The target is the exodeoxyribonuclease 7 small subunit from Megamonas: MGRKKLTFENAMESLEEIVQQLETGDIPLNELIDKYNEGMKLSAFCLSELSRAEQIINTEITVDKDNKIVETKLNLEGE

The starting design is a 74-residue minibinder: SIISSAKALIKKLKEKLLEKMEKIFELVMKQIRRFRGKFTDDDDEEEEEEEDEEAIEELLESRFRRFLRRISRL

Modelled complex:
């Protein structure tokens, strides 16, 4: 039973745990700030993962035309 | 199509992340404001303390606003 690496799914679970801890109340100010900061760190990780997933989708749309990797944001692929 | 489904999933995950962070922010700000206004009204002394608490709240709001900007650009 080792430590899990941070993944999008376990980061979202940790965020939900933070919400529940904040909802129970009775948290000293220093812990309140610590949980907010932890939530922000987890959210930054989640945003990074979502951005990467979106870039992969957009990049694979345009790779084979010129044998180059073209990073573009596309709303819809026309296939 | 597969690409439309993948984009819809990413959008759904963005919305879930936003929902959790909005709730965290709301709860944190509510409790910080509760620490400020927990005691009686004592205007002379509270003016100086309110400025310090306002600075803390502004810092937390600034960080949340940065998060909002990042998620809206995805």
């Amino acid at each position: 039973m080792g430590r899990k690496k941070l993944t999008f799914e376990n980061a979202m679970e940790s965020l939900e745990e933070i919400v529940q801890q904040l909802e129970t109340g009775d948290i000293p100010l220093n812990e309140l700030i610590d949980k907010y900061n932890e939530g922000m760190k987890l959210s930054a990780f989640c945003l990074s993962e979502l951005s990467r997933a979106e870039q992969i989708i957009n990049t694979e749309i345009t790779v084979d035309k010129d044998n180059k990797i073209v990073e573009t944001k596309l709303n819809l692929e026309g296939e | 199509s597969i690409i439309s489904s993948a984009k819809a999933l990413i959008k759904k995950l963005k919305e879930k992340l936003l929902e959790k962070m909005e709730k965290i922010f709301e709860l944190v700000m509510k409790q910080i404001r509760r620490f400020r206004g927990k005691f009686t009204d004592d205007d002379d002394e509270e003016e100086e303390e309110e400025e310090d608490e306002e600075a803390i709240e502004e810092l937390l709001e600034s960080r949340f606003r940065r998060f909002l900007r990042r998620i809206s650009r995805l």

The site is a long, mostly hydrophobic surface on the target's helices. The binder's first helix runs along it from target Ile61 to target Pro28, while its second lies against target Tyr36, Met40 and Leu47. All structures and binding outcomes here are predictions, with no experimental measurement behind them. Target residues are identified as such; all others belong to the binder.

What happens with Lys23Gln, Arg70Phe and Leu74Gly? In the starting design, Lys23 touches target Val19 and forms a salt bridge with target Glu23, Arg70 rests on target Leu47, and Leu74 covers target Leu50 and Ser51. The mutant is predicted to weaken binding greatly. Gln23 loses the bridge, Phe70 only grazes target Leu47, and Gly74 gives up both of leucine's contacts. Removing that hydrophobic cover is one plausible cause.

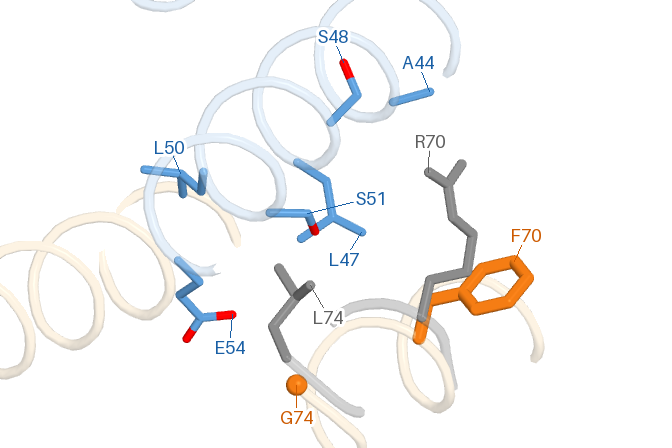
Leu74Gly and Arg70Phe near target Leu47, Leu50 and Ser51, with old side chains gray, new ones orange and target residues blue. Throughout, dashed lines are the polar contacts of just the one model drawn; the text follows the consensus of the predictions, so the two can differ.

How does the design respond to Ile3Met, Ile32Leu and Arg73Ala? Ile3 touches target Ile61, Ile32 meets target Leu32, and Arg73 has no lasting partner. Predicted binding is essentially unchanged. Met3 shifts to target Ile57 and Glu60, Leu32 keeps the old contact, and Ala73 stays clear. Similar hydrophobic side chains seem interchangeable at 3 and 32.

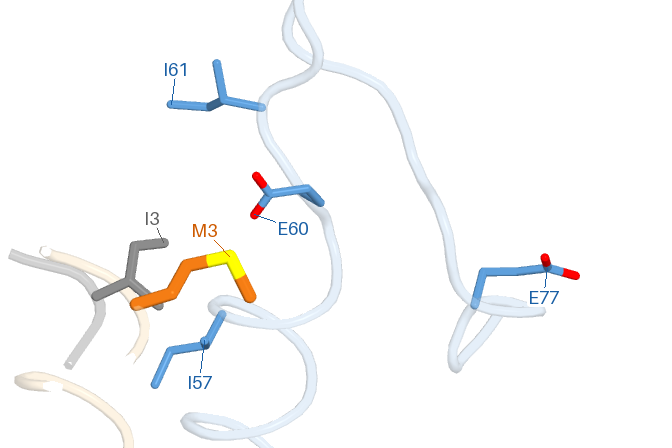
Ile3Met beside target Ile57, Glu60 and Ile61.

What about Ile3Tyr, Leu27Lys and Phe67Leu? Ile3 lies on target Ile61, Leu27 on target Leu22 and Glu23, and Phe67 on target Ser43 and Leu47. This set is predicted to be very damaging. Tyr3 adds target Ile57 and Lys27 pairs with target Glu23, but Leu67 moves to target Met40 and Ala44, and Met21 loses target Leu15, Gly39 and Met40. Disturbed central packing may outweigh the gains at the edges.

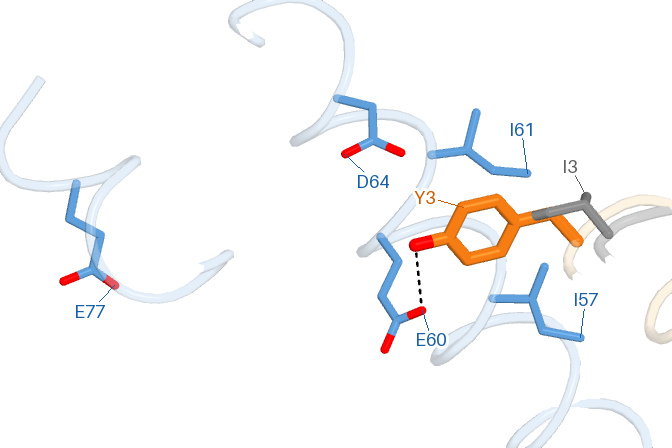
Ile3Tyr near target Ile57 and Ile61.

How do Ile10Phe, Phe25Val and Phe67Gln fare? Ile10 contacts target Ala53, Glu54 and Ile57, Phe25 meets target Tyr36, and Phe67 spans target Ser43 and Leu47. Predicted binding is sharply reduced. Phe10 keeps the same partners, but Val25 hardly reaches target Tyr36, and Gln67 trades its packing for a hydrogen bond to the backbone of target Met40. Met21 again loses contacts. The two lost aromatic rings are the likelier explanation.

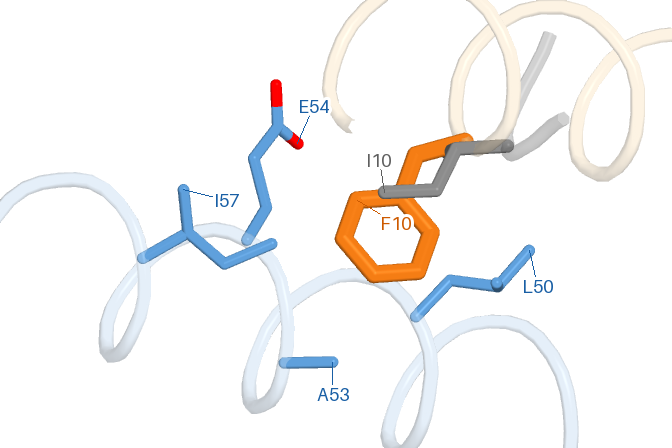
Ile10Phe beside target Ala53, Glu54 and Ile57.

And if Phe67Gln comes with Ile10Trp and Leu13Val? Phe67 and Ile10 start as just described, and Leu13 sits against target Phe8 and Leu50. The combination is predicted to weaken binding severely. Val13 retains both partners, while Trp10 and Gln67 hydrogen-bond to the backbone of target Leu50 and Met40, respectively. Met21 loses most of its contacts, suggesting that these polar bonds cannot make up for disrupted packing.

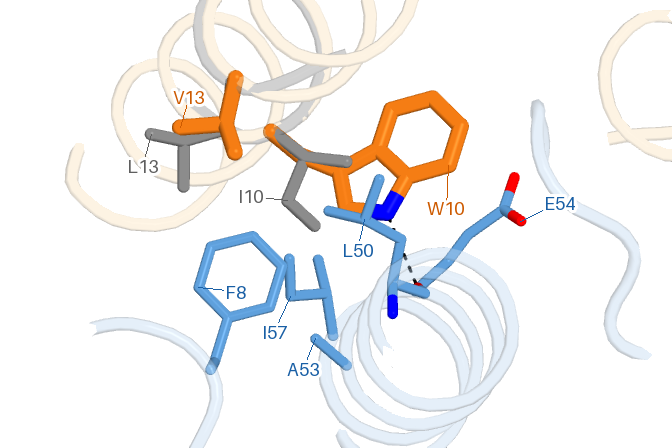
Ile10Trp and Leu13Val near target Phe8, Leu50 and Glu54.

What comes of Ile10Phe, Lys20Thr and Arg70Phe? Ile10 lies by target Ala53, Glu54 and Ile57, and Arg70 by target Leu47. Lys20 touches target Met12 and Leu15 and pairs with target Glu16. The substitutions are predicted to be tolerated. Phe10 exchanges target Ala53 for Leu50, and Phe70 holds target Leu47. Thr20 keeps only target Leu15, but Lys16 takes over the salt bridge, perhaps compensating. Ile10Phe and Arg70Phe therefore look unlikely to explain the earlier losses by themselves.

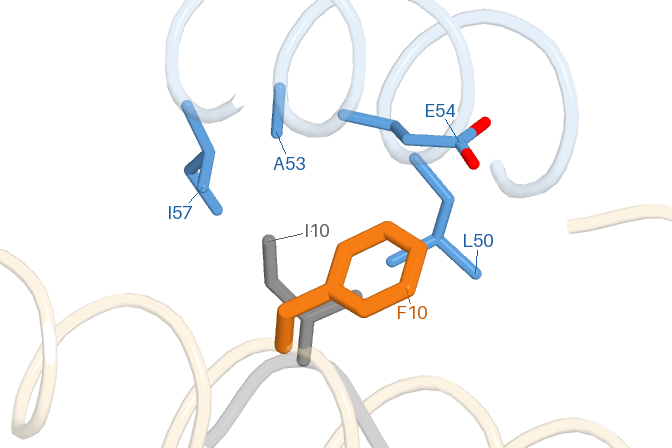
Ile10Phe among target Leu50, Glu54 and Ile57.

What is the effect of Met21Gln, Phe64Asp and Arg73Lys? Met21 nestles among target Leu15, Gly39, Met40 and Ser43, Phe64 covers target Met40, and Arg73 makes no stable contact. Predicted binding is greatly reduced. Gln21 hydrogen-bonds to target Ser43 but loses target Leu15 and Gly39, while neither Asp64 nor Lys73 engages the target. The largely nonpolar surface around target Met40 probably suits an amide and a carboxylate poorly.

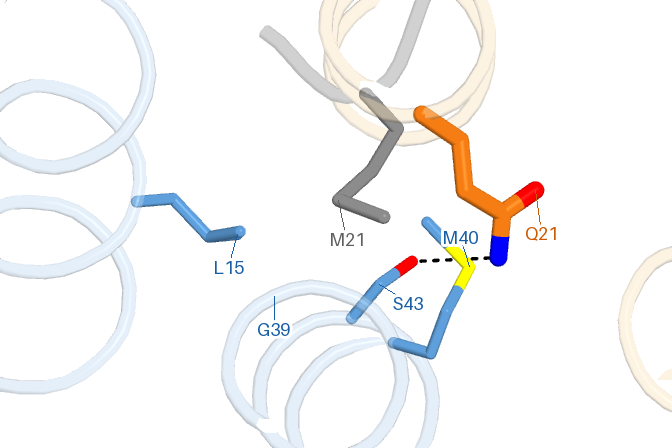
Met21Gln among target Leu15, Gly39, Met40 and Ser43.

Where do Leu9Ile, Val28Thr and Leu74Ile take the design? Leu9 has no regular partner, Val28 touches target Leu22, Leu32 and Tyr36, and Leu74 meets target Leu50 and Ser51. This mutant is predicted to be advantageous and becomes the current lead, with all three substitutions carried forward. Ile74 adds target Leu47, Thr28 lets go of target Leu22, and Ile9 remains unengaged. Elsewhere, Ile24 gains target Tyr36 and Ile56 gains target Ile33. Broader hydrophobic packing may explain the gain, which comes despite losing the Lys23 salt bridge.

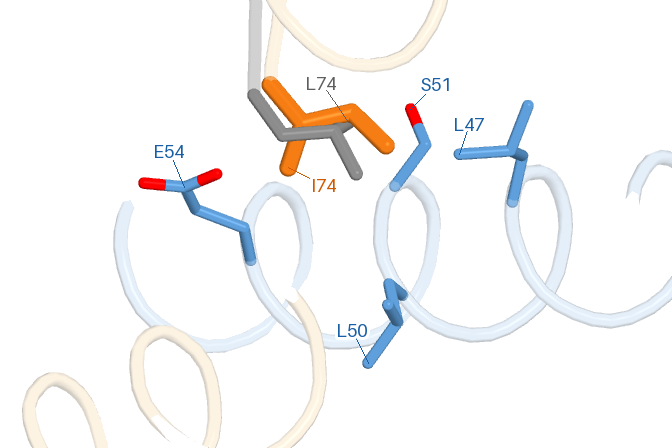
Leu74Ile beside target Leu47, Leu50 and Ser51.

How does the current lead take Ala6Ser, Leu60Phe and Arg63Ser? Ala6 touches target Ile57, Leu60 meets target Tyr36 through both side chain and backbone, and Arg63 hydrogen-bonds to target Asn37 while touching target Met40. Predicted binding stays about level. Ser6 keeps its neighbor, Phe60 adds target Ile33, and Ser63 bonds to target Tyr36 instead. Phe64 loses target Met40, so small gains and losses may cancel.

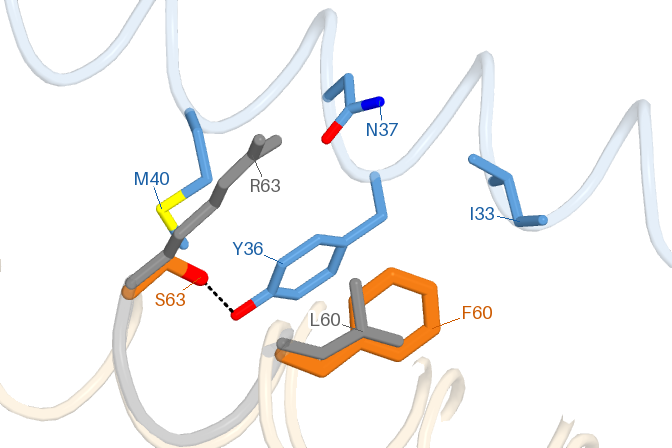
Leu60Phe and Arg63Ser near target Ile33, Tyr36, Asn37 and Met40.

What if Ala6Ser accompanies Phe25His and Ile32Leu? The original residues touch target Ile57, Tyr36 and Leu32, respectively. All three together are predicted to be tolerated. Each contact survives, and His25 adds a hydrogen bond to target Tyr36. Unlike valine, histidine offers a flat ring, which may be why it can stand in for phenylalanine.

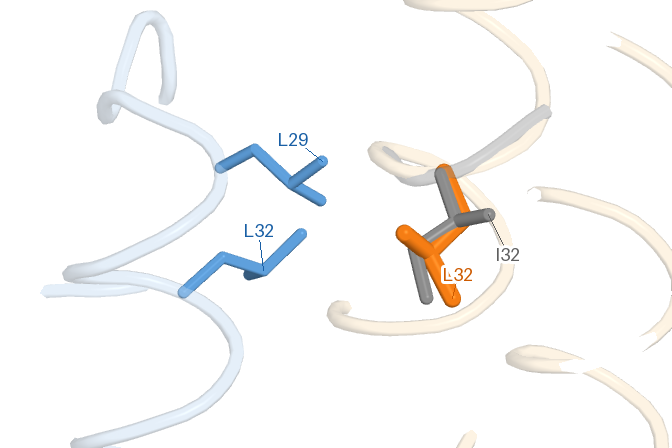
Ile32Leu near target Leu29 and Leu32.

What do Lys20Leu, Leu27Ser and Phe67Leu do? Lys20 touches target Met12 and pairs with target Glu16, Leu27 lies on target Leu22 and Glu23, and Phe67 on target Ser43 and Leu47. They are predicted to be highly damaging. Leu20 spreads over more of the target and Ser27 keeps target Leu22, but Leu67 again shifts toward target Met40 and Ala44 as Met21 loses contacts. The repeated pattern casts suspicion on Phe67Leu.

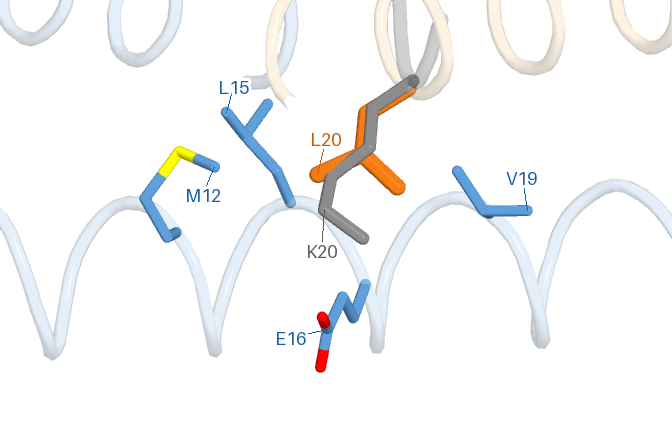
Lys20Leu beside target Met12, Leu15, Glu16 and Val19.

How do Lys14Trp, Lys20Arg and Ile71Trp turn out? Lys14 only brushes target Leu50, Lys20 meets target Met12 and Glu16, and Ile71 rests on target Leu47. Predicted binding falls steeply. Arg20 preserves the salt bridge, and both tryptophans contact target Leu47. However, Phe67 gains target Met40 and Ala44 while Met21 loses target Leu15, Gly39 and Met40. Two bulky rings may crowd this region and unsettle the central fit.

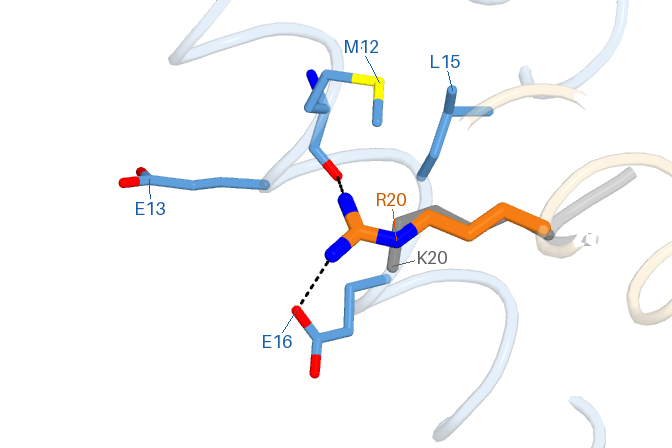
Lys20Arg near target Met12 and Glu16.

What follows from Ile32Met, Phe64Leu and Phe67Tyr? Ile32 contacts target Leu32, Phe64 target Met40, and Phe67 target Ser43 and Leu47. The mutant is predicted to weaken binding substantially. Met32 keeps its partner, Leu64 makes only glancing contact, and Tyr67 moves to target Met40 and Ala44, with the familiar losses at Met21. Even an added hydroxyl may be unwelcome at 67, though the smaller residue at 64 could share the blame.

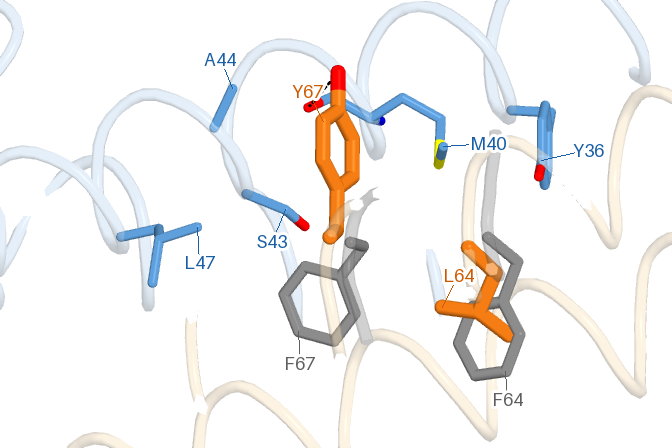
Phe67Tyr and Phe64Leu near target Tyr36, Met40 and Ala44.

What is the result of Ile10Glu, Ile24Glu and Ile71Lys? Ile10 touches target Ala53 and Glu54, Ile24 sits among target Ile18, Val19, Leu22 and Tyr36, and Ile71 meets target Leu47. Predicted binding is drastically reduced, and the binder cannot be placed reliably enough to describe new contacts. Burying charges is costly, and Glu24 seems especially ill suited to its hydrophobic surroundings.

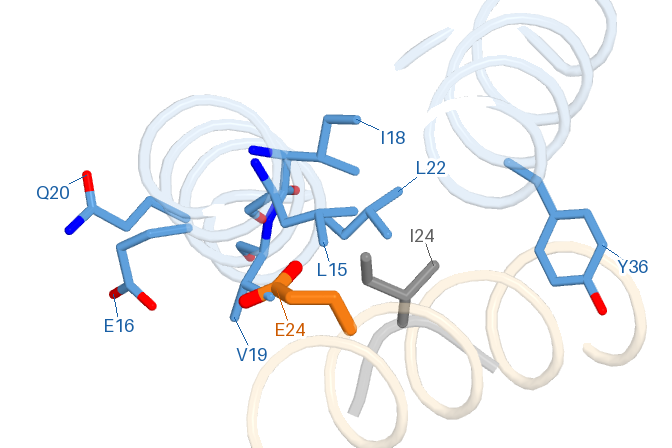
Ile24Glu near target Ile18, Val19, Leu22 and Tyr36, with the mutant overlaid on the current lead's pose.

How about Ile32Val, Phe35Met and Ile56Met? Ile32 touches target Leu32, Phe35 target Pro28 and Leu29, and Ile56 target Ile33. Predicted binding is about the same. Val32 and Met56 make only faint contact, while Met35 lies against target Leu29 and Leu32. This end of the interface appears forgiving of hydrophobic shape.

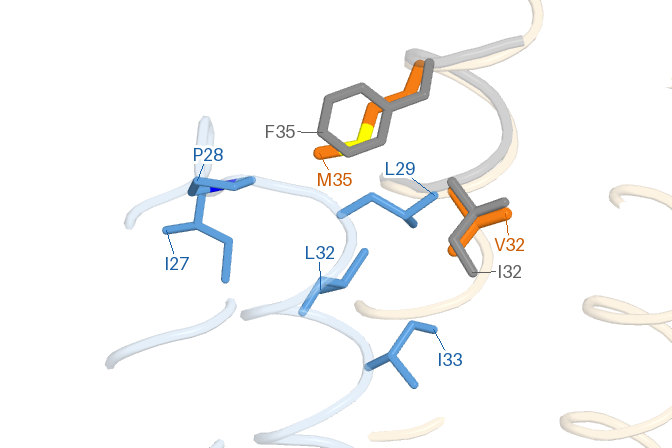
Phe35Met and Ile32Val near target Pro28, Leu29 and Leu32.

What happens with Ile2Val, Ile9Arg and Leu27Asp? Ile2 and Ile9 have no persistent partners, and Leu27 touches target Leu22 and Glu23. The set is predicted to be tolerated. Val2 and Arg9 merely skim target Leu74 and Leu76, and Asp27 keeps target Leu22. Position 27 is probably exposed enough to accept a charge, which points further toward Phe67Leu in the two mutants that changed both 27 and 67.

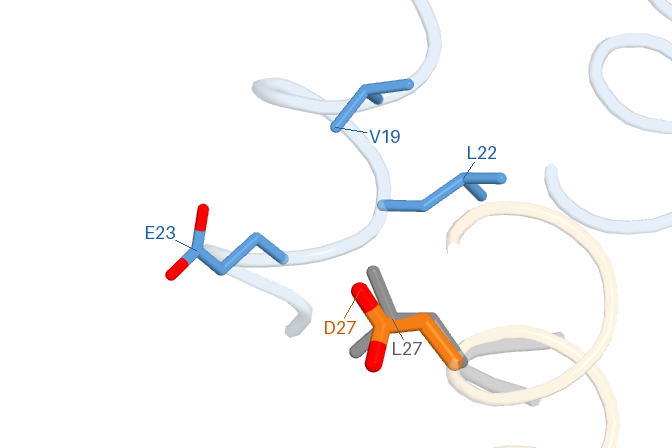
Leu27Asp near target Val19, Leu22 and Glu23.

How do Ile10Val, Leu17Ala and Arg70Gln compare? Ile10 meets target Ala53 and Glu54, Leu17 fits among target Met12, Ser43, Cys46 and Leu47, and Arg70 lies on target Leu47. They are predicted to weaken binding considerably. Val10 touches only target Leu50, Ala17 only target Leu47, and Gln70 nothing consistently. A cavity left by the smaller residue at 17 is a likely contributor.

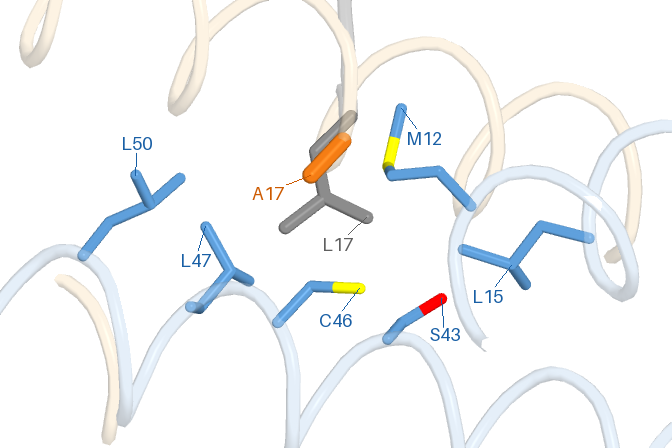
Leu17Ala among target Met12, Ser43, Cys46 and Leu47.

What comes of Phe35Lys, Glu53Leu and Ile71Leu? Phe35 rests on target Pro28 and Leu29, Glu53 has no stable partner, and Ile71 touches target Leu47. Predicted binding is improved, and all three substitutions pass into the current lead. Lys35 hydrogen-bonds to the backbone of target Ile27 and keeps target Leu29, which Leu53 now touches too. Leu71 retains target Leu47, and Gln31 gains a bond to the backbone of target Gly25. A firmer hold on this target loop may be the reason, though no substitution can be credited alone.

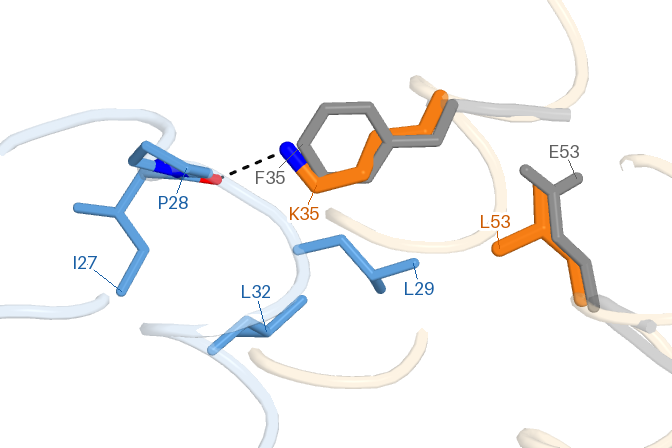
Phe35Lys and Glu53Leu near target Ile27, Pro28 and Leu29.

What do Ser5Pro, Phe25His and Leu60Phe do to this design? Ser5 has no regular contact, while Phe25 and Leu60 both meet target Tyr36. Predicted binding is effectively unchanged, so the current lead stands. Pro5 stays off the target, His25 hydrogen-bonds to target Tyr36, and Phe60 adds target Ile33. As before, these extra contacts bring no clear benefit.

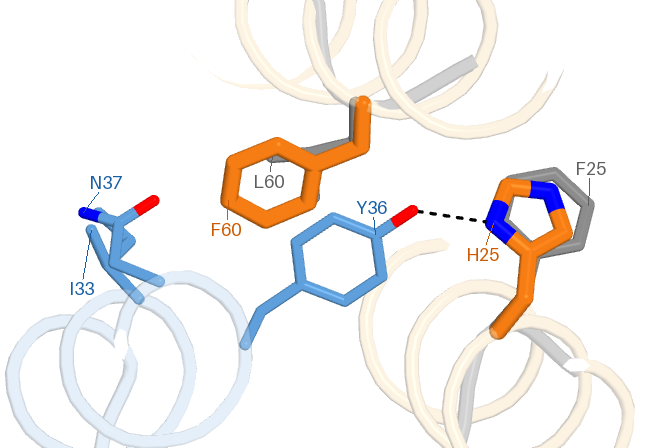
Leu60Phe and Phe25His near target Ile33, Tyr36 and Asn37.

The best design overall, predicted to bind better than the start and with a confidently modelled interface, carries Leu9Ile, Val28Thr, Phe35Lys, Glu53Leu, Ile71Leu and Leu74Ile: SIISSAKAIIKKLKEKLLEKMEKIFELTMKQIRRKRGKFTDDDDEEEEEEEDLEAIEELLESRFRRFLRRLSRI

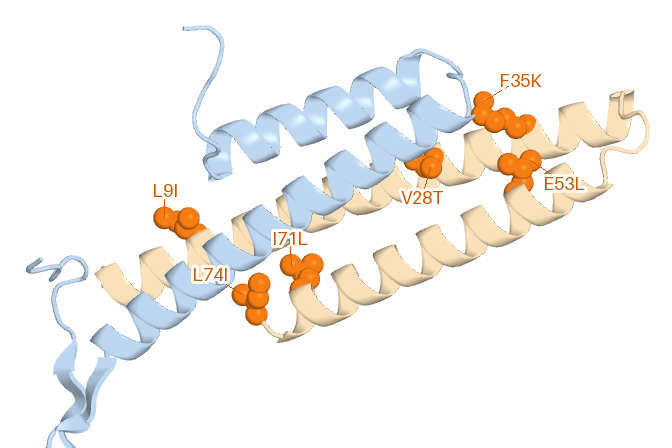
The final complex, with the target pale blue, the binder pale orange and side chains that differ from the start as orange spheres.

For this target, the predictions favor a closely fitted hydrophobic center, although every substitution was tested alongside others. Leu17, Met21 and Ile24 supply aliphatic side chains for the surface formed by target Met12, Leu15, Val19, Leu22 and Met40. Phe64 covers target Met40, and Phe67 meets target Ser43 and Leu47; every mutant replacing either has much weaker predicted binding. A ring at 25 suits target Tyr36, and medium-sized aliphatic residues at 71 and 74 suit target Leu47 and Leu50.

Near the target's loop, the predictions favor Gln31 and Lys35 for backbone hydrogen bonds, together with Leu53 against target Leu29. Positions 3, 6, 27, 32 and 63 allow some variation, and the Lys23 salt bridge appears dispensable. They argue against polar or charged residues in the hydrophobic center, against shrinking 17 or 74, and against crowding target Leu47 with tryptophans.